# Fitting a minibinder to the loop and helices of a bacterial N-acetyltransferase

The surface this binder covers on a bacterial N-acetyltransferase has two main parts. One is a glycine-rich loop running into the start of a helix. The other is a neighboring helix face, with tyrosine and alanine flanked by polar and charged side chains.

The target sequence: MSEHVLKHNQKENKYEFHIDGHIAYITYDNQDGVLHLTHTIVPDALAGKGLAKKLTIAVMNEIELQGLKVQPQCSYIVAFMEKNPEYQHLQG

The starting minibinder, 86 residues long: GKKKKKEEEEEEEEERAREAREIFRIMLRNFLRDPRARRELGKLSPAKRAAFIRKANRLADEAKNEDEFVSFDFIMYRLLERIANQ

Here is the predicted structure of the unmutated complex.
Amino acid sequence: MSEHVLKHNQKENKYEFHIDGHIAYITYDNQDGVLHLTHTIVPDALAGKGLAKKLTIAVMNEIELQGLKVQPQCSYIVAFMEKNPEYQHLQG
Amino acid sequence: GKKKKKEEEEEEEEERAREAREIFRIMLRNFLRDPRARRELGKLSPAKRAAFIRKANRLADEAKNEDEFVSFDFIMYRLLERIANQ
């Protein structure tokens, strides 16, 4: 279980961690059940805590539970999936 | 106790730094294969291309956390611009 609660902001197409009044998030575009992951944002106030990795893992796990697929577009997430092949089955 | 917990924190920081360097190298490899990046690098003299590669690898060697590279393409194109204007 993640140390942080993943919030799915469906109105803005974001998956979010809310920490100490700041938001780290991943944005997406939904293309017929394939989530194109477009940006990863970690505010400077939260930097250095490994939140990009933690957030990406939480998002991949959530997408899997929802029965959806992913298409990485953000450079970080492209590299993440290359490095962590256990998530590559989610690529649609 | 306290000694064991401190050692675990140091190991976690070292692992995060190692992972950051691995991610950066993958991102840099992908950047260097990208057609736009190749066109922009092709505009540089050989000396400036070498300088870009050296500075990019230094960023990788100094990486401590993956959070440093969530804006990777922006960082790379800014580095390219700075070198081109030197």

The binder's first helix lies along the target helix spanning Ser75 to Lys83. The start of its fourth helix meets the target loop around Gly48 and also reaches target Tyr76. All structures and outcomes here are computed rather than measured, so real binding may differ.

Each variant is compared with its parent, the best design up to that point. Swaps are always in the binder, and residues are the binder's unless marked as the target's.

## The helix face from target Ser75 to Lys83

What would you expect Ile26→Val with Asn30→Gln to do to binding? The prediction is a large decline. In the parent, Ile26 rests against target Ala79, Glu82 and Lys83, while Asn30 hydrogen-bonds to that same glutamate. The variant has no reliable docked position. Both swaps are conservative, which suggests that side-chain length matters at one or both sites.

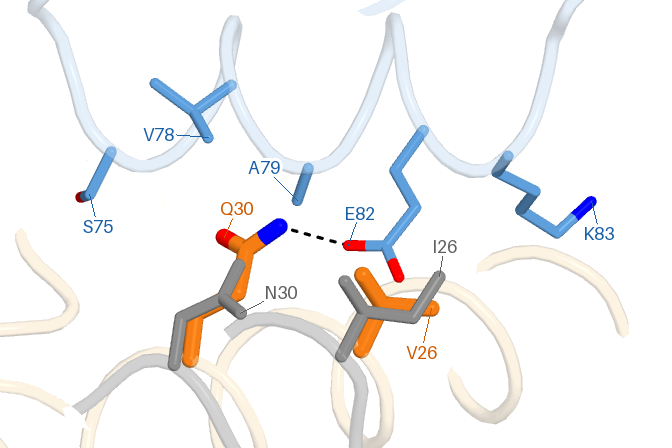
Ile26→Val and Asn30→Gln beside target Ala79, Glu82 and Lys83, with old side chains in gray, new ones in orange and target residues in blue. Each close-up shows one of several predicted models, with close polar atoms joined by dashes; the text goes by what most predictions agree on, which may be fewer bonds.

With Ile26→Arg and Glu66→Leu, is the binder predicted to become less sticky? Yes, far less, and its placement becomes uncertain. Arginine puts a charge where isoleucine offers a compact, nonpolar contact with the target helix. Leucine cannot reproduce the hydrogen bond from Glu66 to target Tyr76. Either could be responsible.

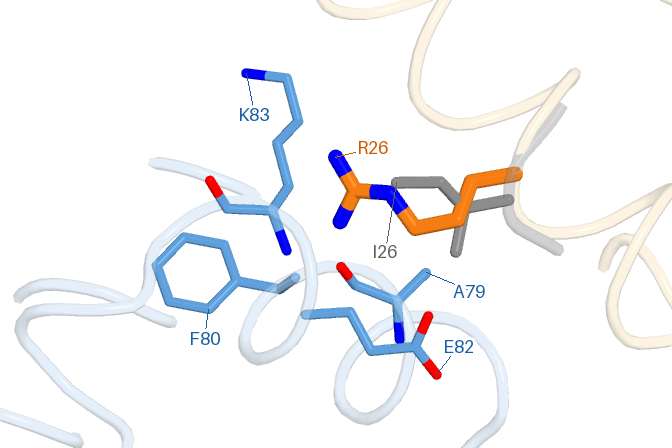
Ile26→Arg, overlaid on the parent's pose, near target Ala79, Phe80, Glu82 and Lys83.

Met27→His, Glu66→Met and Asp67→Ala: keep or toss? Toss, since predicted binding is much worse. The parent's Met27 lies against target Ser75, Tyr76 and Ala79, and Asp67 hydrogen-bonds to the target backbone from Gly48 through Ala52. Backbone NH groups at the start of a helix make a natural cradle for a carboxylate, which alanine lacks. Met66 also gives up the group that bonds to target Tyr76, and no convincing complex emerges.

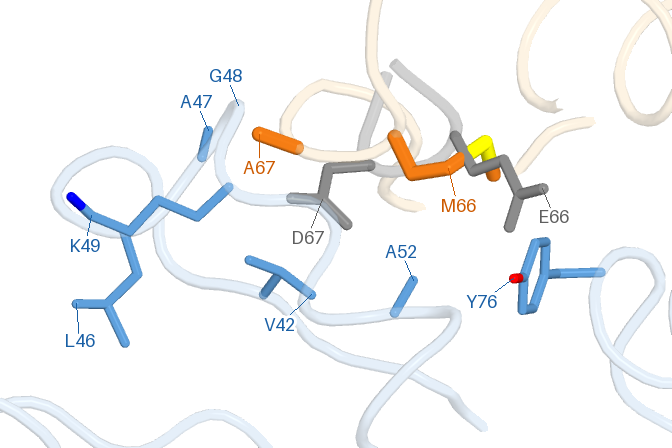
Asp67→Ala and Glu66→Met, overlaid on the parent's pose, with target Val42, Gly48, Ala52 and Tyr76.

Which is predicted to bind more tightly, the parent or a variant with Arg16→Glu, Ile26→Met and Asp73→Thr? The parent, by a wide margin. Its Arg16 only grazes target Gly48 and Gly50, and Asp73 only grazes target Ser75. The well-packed Ile26 is thus a natural suspect, but the other swaps alter charge, and the variant docks too uncertainly to tell.

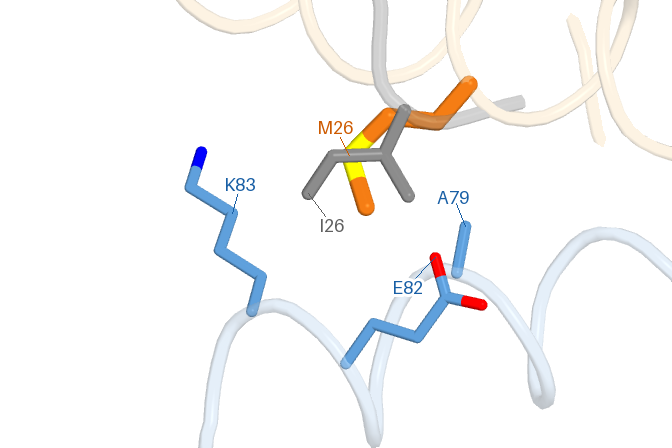
Ile26→Met beside target Ala79, Glu82 and Lys83.

## Target Thr40 and the charged rim

Would Val70→Thr with Ile75→Met improve on the parent? Yes, predicted binding improves, and both swaps carry forward. Thr70 sits against target Thr40 just as valine does, while position 75 has no lasting target contact before or after. A hydroxyl may suit the polar neighbor, but the contacts do not explain the gain.

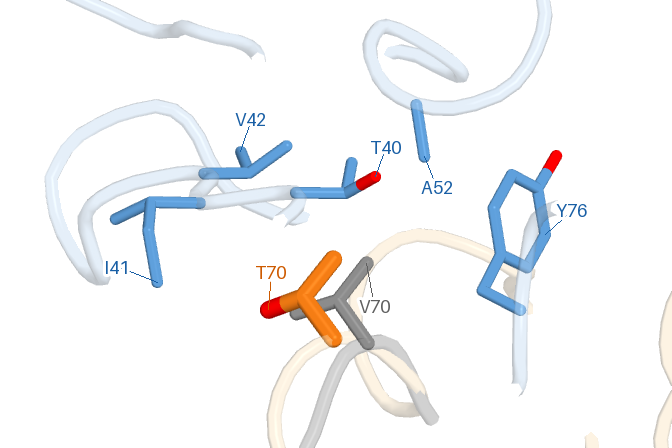
Val70→Thr near target Thr40, Ile41, Val42, Ala52 and Tyr76.

Are Glu19→Val, Glu22→Asp and Met27→Glu together positive, negative or null for affinity? Strongly negative, by prediction, with no dependable binding mode. In the parent, Glu19 and Glu22 form salt bridges with target Lys53 and Lys83, respectively. The swaps remove one charge, shorten the other's reach and put a carboxylate into Met27's packing site, where shedding water is probably costly.

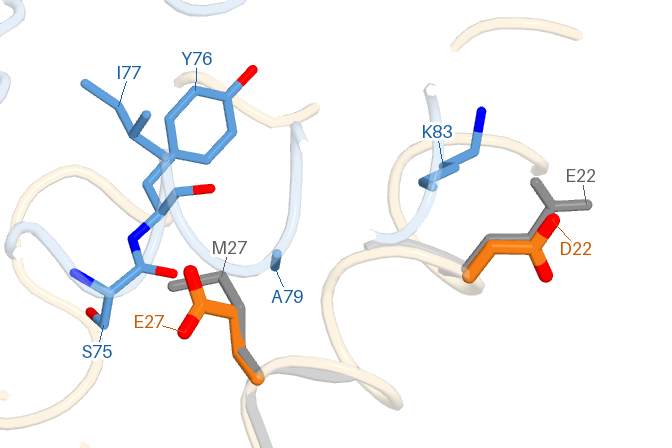
Met27→Glu and Glu22→Asp, overlaid on the parent's pose, with target Ser75, Tyr76, Ala79 and Lys83.

If you try Arg16→Lys, Arg29→His and Phe72→His, what do you anticipate? A steep decline in computed binding. Lys16 gains a hydrogen bond to the backbone of target Gly48, and position 72 still just brushes target Ser75. However, the salt bridge from Arg29 to target Glu82 disappears. Histidine is shorter and usually neutral, making that loss a plausible cause.

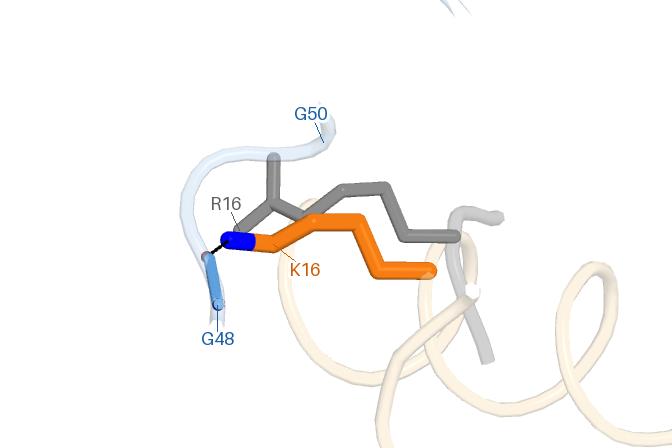
Arg16→Lys beside target Gly48 and Gly50.

## Around target Tyr76 and Asp44

Do Glu19→Pro, Met27→Tyr and Glu66→Ala make the binder less sticky? Yes, it is expected to be much less sticky, and it cannot be placed with confidence. The swaps remove the side chains that pair with target Lys53 and hydrogen-bond to target Tyr76. Proline may also disturb the first helix, and tyrosine may be too bulky for Met27's spot.

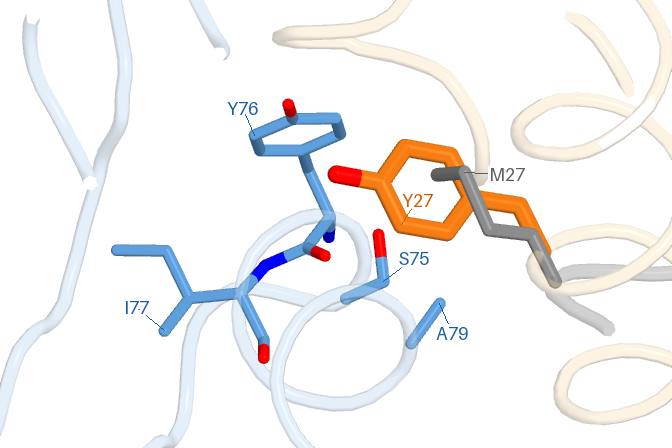
Met27→Tyr, overlaid on the parent's pose, near target Ser75, Tyr76, Ile77 and Ala79.

Keep or toss Met27→Tyr paired with Asp67→Phe? Toss, because modelled binding falls sharply. Again there is no trustworthy complex to inspect. Phenylalanine cannot accept the hydrogen bonds that Asp67 takes from the target loop, and a rigid ring replaces flexible methionine beside target Tyr76.

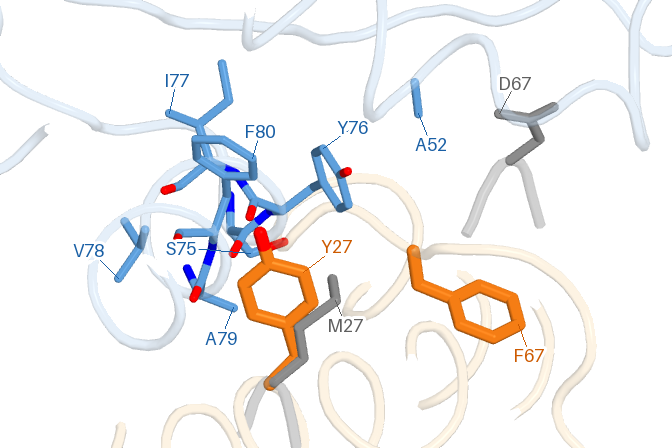
Asp67→Phe and Met27→Tyr, overlaid on the parent's pose, with target Ala52, Ser75, Tyr76 and Ala79.

Compare Ile23→Tyr plus Glu66→Arg with the parent: which has the tighter predicted grip? The parent, by far. Tyr23 keeps isoleucine's contacts with target Tyr76, Ala79 and Lys83, reaches target Phe80 and hydrogen-bonds to target Asn84. But Arg66 lets go of target Tyr76, and Ile26, Met27 and Asp67 each lose some packing. The local gain seems to come with a poorer overall fit.

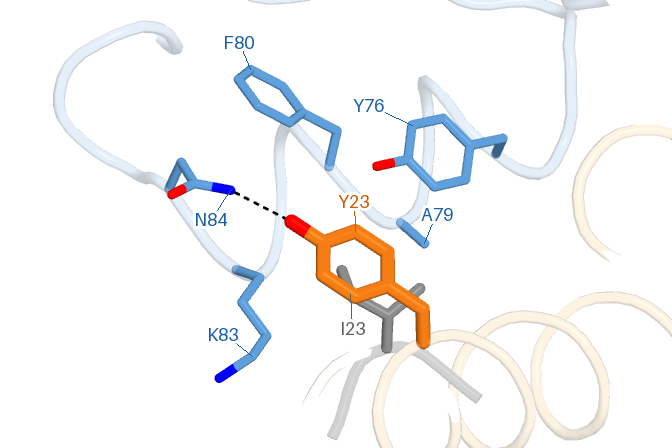
Ile23→Tyr among target Tyr76, Ala79, Phe80, Lys83 and Asn84.

Would adopting Ala51→Leu, Phe69→Leu and Ser71→Lys be a step forward? Yes, the prediction improves, and this variant becomes the parent. Ser71 has no stable partner on the target, whereas Lys71 forms a salt bridge with target Asp44. Binder position 51 still makes no lasting contact, and position 69 still only skims target Tyr76. The new charge pair is the most visible explanation, though it is not tested alone.

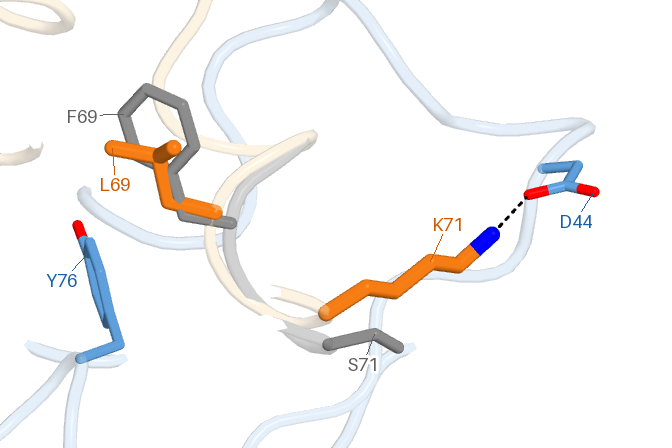
Phe69→Leu and Ser71→Lys with target Asp44 and Tyr76.

How would you rate Ile23→Ala with Phe72→Tyr? Very negative for predicted affinity. Isoleucine nestles against target Tyr76, Ala79 and Lys83, but alanine scarcely reaches the latter two. Position 72 stays at the fringe by target Ser75. Glu19 and Glu66 pick up polar contacts with target Lys83, which apparently cannot replace the missing nonpolar bulk.

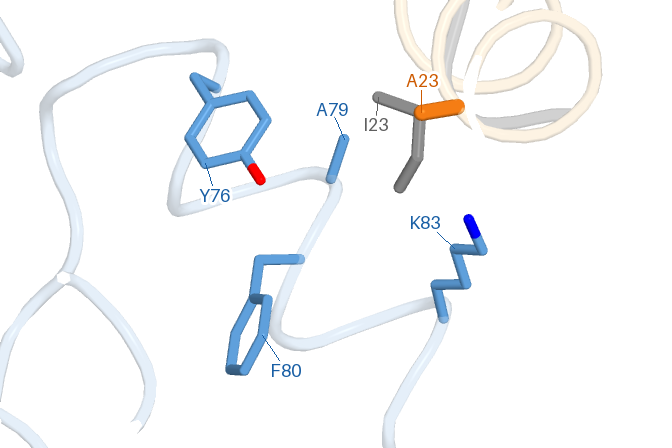
Ile23→Ala facing target Tyr76, Ala79, Phe80 and Lys83.

## The glycine-rich loop and its neighbors

What should come of Glu19→Phe, Ile26→Ala and Asp67→His? A large drop in predicted binding. Phe19 trades a salt bridge for packing against target Lys53 and Phe80, while Ala26 hardly meets the helix that isoleucine covers. His67 hydrogen-bonds to target Asp44 but abandons the loop's backbone. Both halves of the interface give something up, so the cost may be shared.

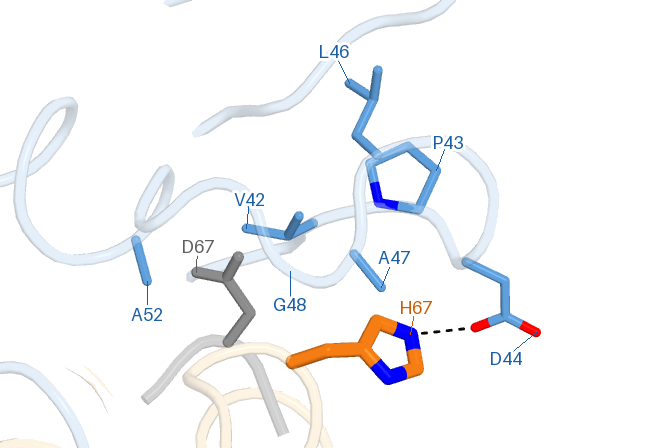
Asp67→His near target Val42, Asp44, Ala47 and Gly48.

Is a binder with Glu22→Trp, Leu69→Ile and Thr70→Leu expected to be less sticky? Yes, predicted binding weakens. Leu70 extends beyond target Thr40 to the target's Ile41, Val42, Ala52 and Tyr76. Meanwhile, Trp22 touches target Lys83 without the old salt bridge, Ile69 loses a faint contact, and Glu66 no longer hydrogen-bonds to target Tyr76. The added packing does not seem to repay the polar losses.

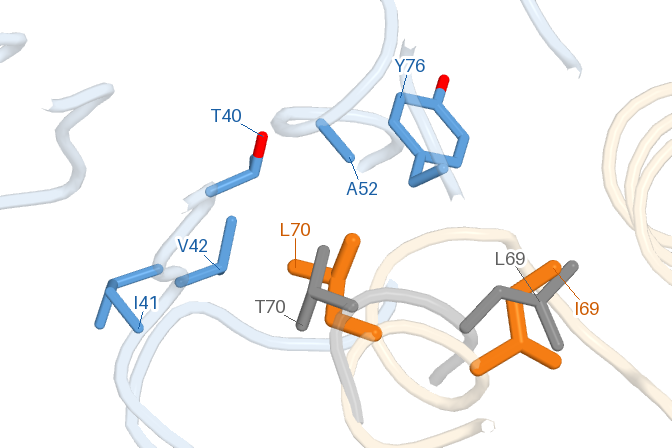
Thr70→Leu and Leu69→Ile with target Thr40, Ile41, Val42, Ala52 and Tyr76.

Arg29→Lys and Asp67→Ser: worth keeping? No, computed binding worsens. Lysine retains the positive charge but not the salt bridge to target Glu82. Serine stays next to target Val42 and Ala47 without aspartate's backbone hydrogen bonds. Glu66 also shifts from target Tyr76 toward target Gly50 and Ala52.

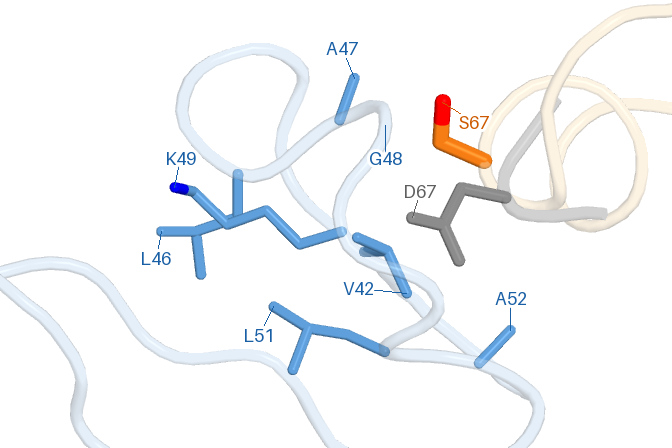
Asp67→Ser beside target Val42, Ala47, Gly48, Lys49 and Ala52.

Which holds on better in the prediction, the parent or Asn65→Tyr, Asp67→Thr and Asp73→Thr together? The parent, and the gap is large. Tyr65 leans on target Gly48 as asparagine does. Thr67, however, loses the bonds to the loop's backbone, and Thr73 loses the hydrogen bond that Asp73 makes to target Ser75 in this parent. A hydroxyl appears to be a poor substitute for the carboxylate in the loop.

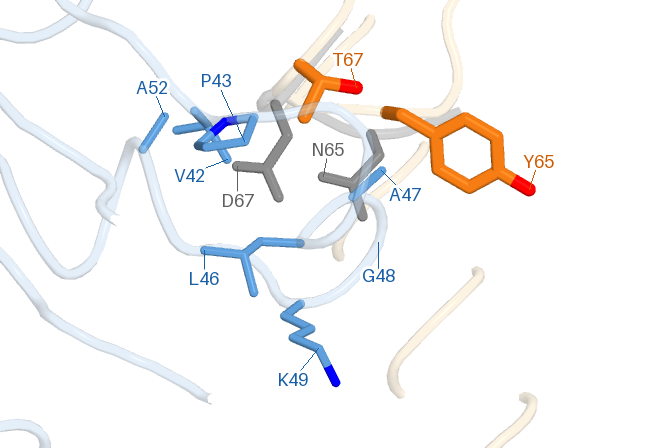
Asp67→Thr and Asn65→Tyr near target Val42, Ala47, Gly48 and Lys49.

## Between target Lys53 and Asn84

Would Glu19→Tyr, Ile23→Met and Leu80→Ile give a better design? Yes, binding is predicted to improve, and all three carry forward. Tyr19 exchanges the salt bridge with target Lys53 for packing along target Lys53 and Lys83, plus a hydrogen bond to target Asn84. Met23 keeps isoleucine's partners and adds target Phe80, while binder position 80 stays out of steady contact. Glu66 trades packing against target Tyr76 for contacts at target Gly50, Ala52 and Lys53. Fuller coverage of this patch may explain the gain.

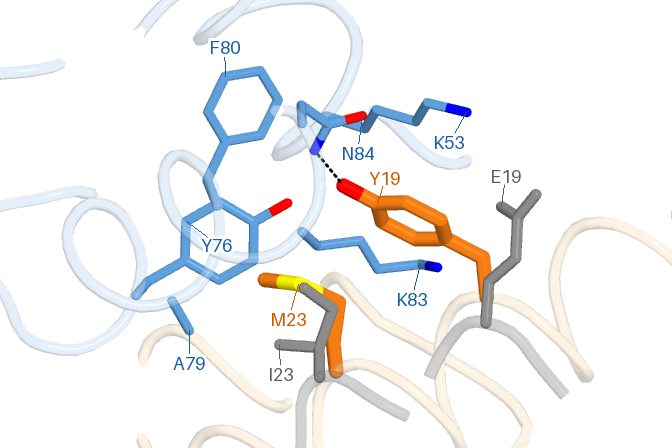
Ile23→Met and Glu19→Tyr with target Lys53, Phe80, Lys83 and Asn84.

Are Tyr19→Glu, Glu22→Ser and Leu69→Gln positive, negative or null? Negative for predicted affinity, so the parent stays. Glu19 regains its salt bridge with target Lys53 but gives up tyrosine's packing and hydrogen bond. Ser22 cannot form a charge pair with target Lys83, and Gln69 only brushes target Tyr76, which Leu69 rests against in this parent. Any of these losses could contribute.

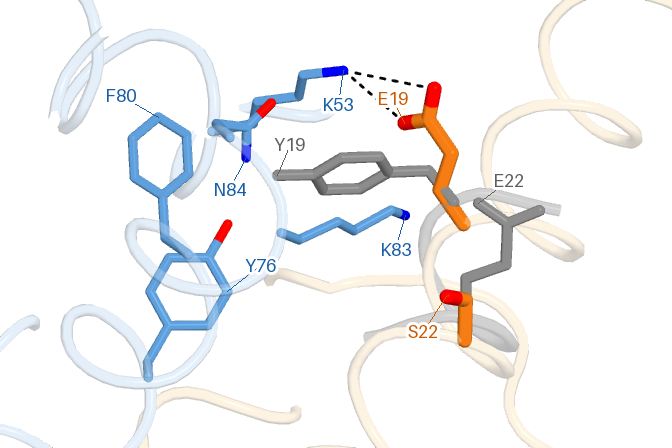
Tyr19→Glu and Glu22→Ser with target Lys53, Phe80, Lys83 and Asn84.

## The whole interface

The best design carries Glu19→Tyr, Ile23→Met, Ala51→Leu, Phe69→Leu, Val70→Thr, Ser71→Lys, Ile75→Met and Leu80→Ile. It is predicted to bind far better than the starting design, and its interface is modelled with confidence.

Its sequence: GKKKKKEEEEEEEEERARYAREMFRIMLRNFLRDPRARRELGKLSPAKRALFIRKANRLADEAKNEDELTKFDFMMYRLIERIANQ

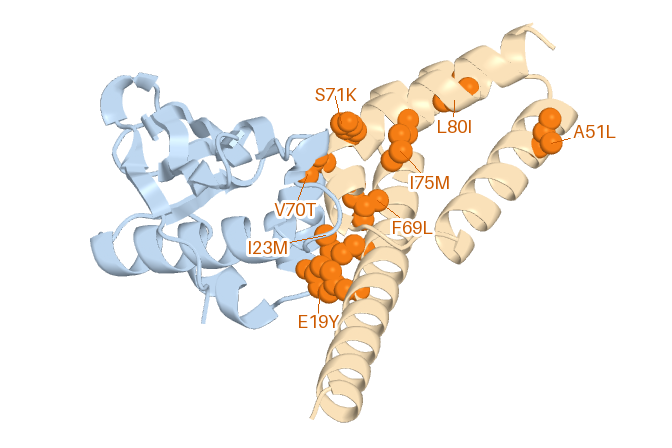
The final complex, with the target in pale blue, the binder in pale orange and side chains that differ from the start as orange spheres.

Since swaps always come in groups here, lessons about single positions are inferences. At the target's glycine-rich loop, the predictions favor Asp67, a small carboxylate that accepts backbone hydrogen bonds. Every variant replacing it fares worse. Nearby, they favor Glu66 for target Tyr76, Lys71 for target Asp44, Asp73 for target Ser75 and a compact Thr70 beside target Thr40.

Along the target helix, the predictions favor medium-sized nonpolar side chains around target Ala79: methionine or isoleucine at binder position 23, isoleucine at 26 and methionine at 27. Polar partners frame that patch, with Glu22 meeting target Lys83, Arg29 and Asn30 meeting target Glu82, and Tyr19 lying along the target lysines to reach target Asn84.

The predictions disfavor shrinking the side chains at 23 or 26, putting charge at 26 or 27, and placing a ring at 27. They also disfavor picking up new contacts while surrendering the rim's bridges to target Glu82 and Lys83 or the carboxylate in the loop.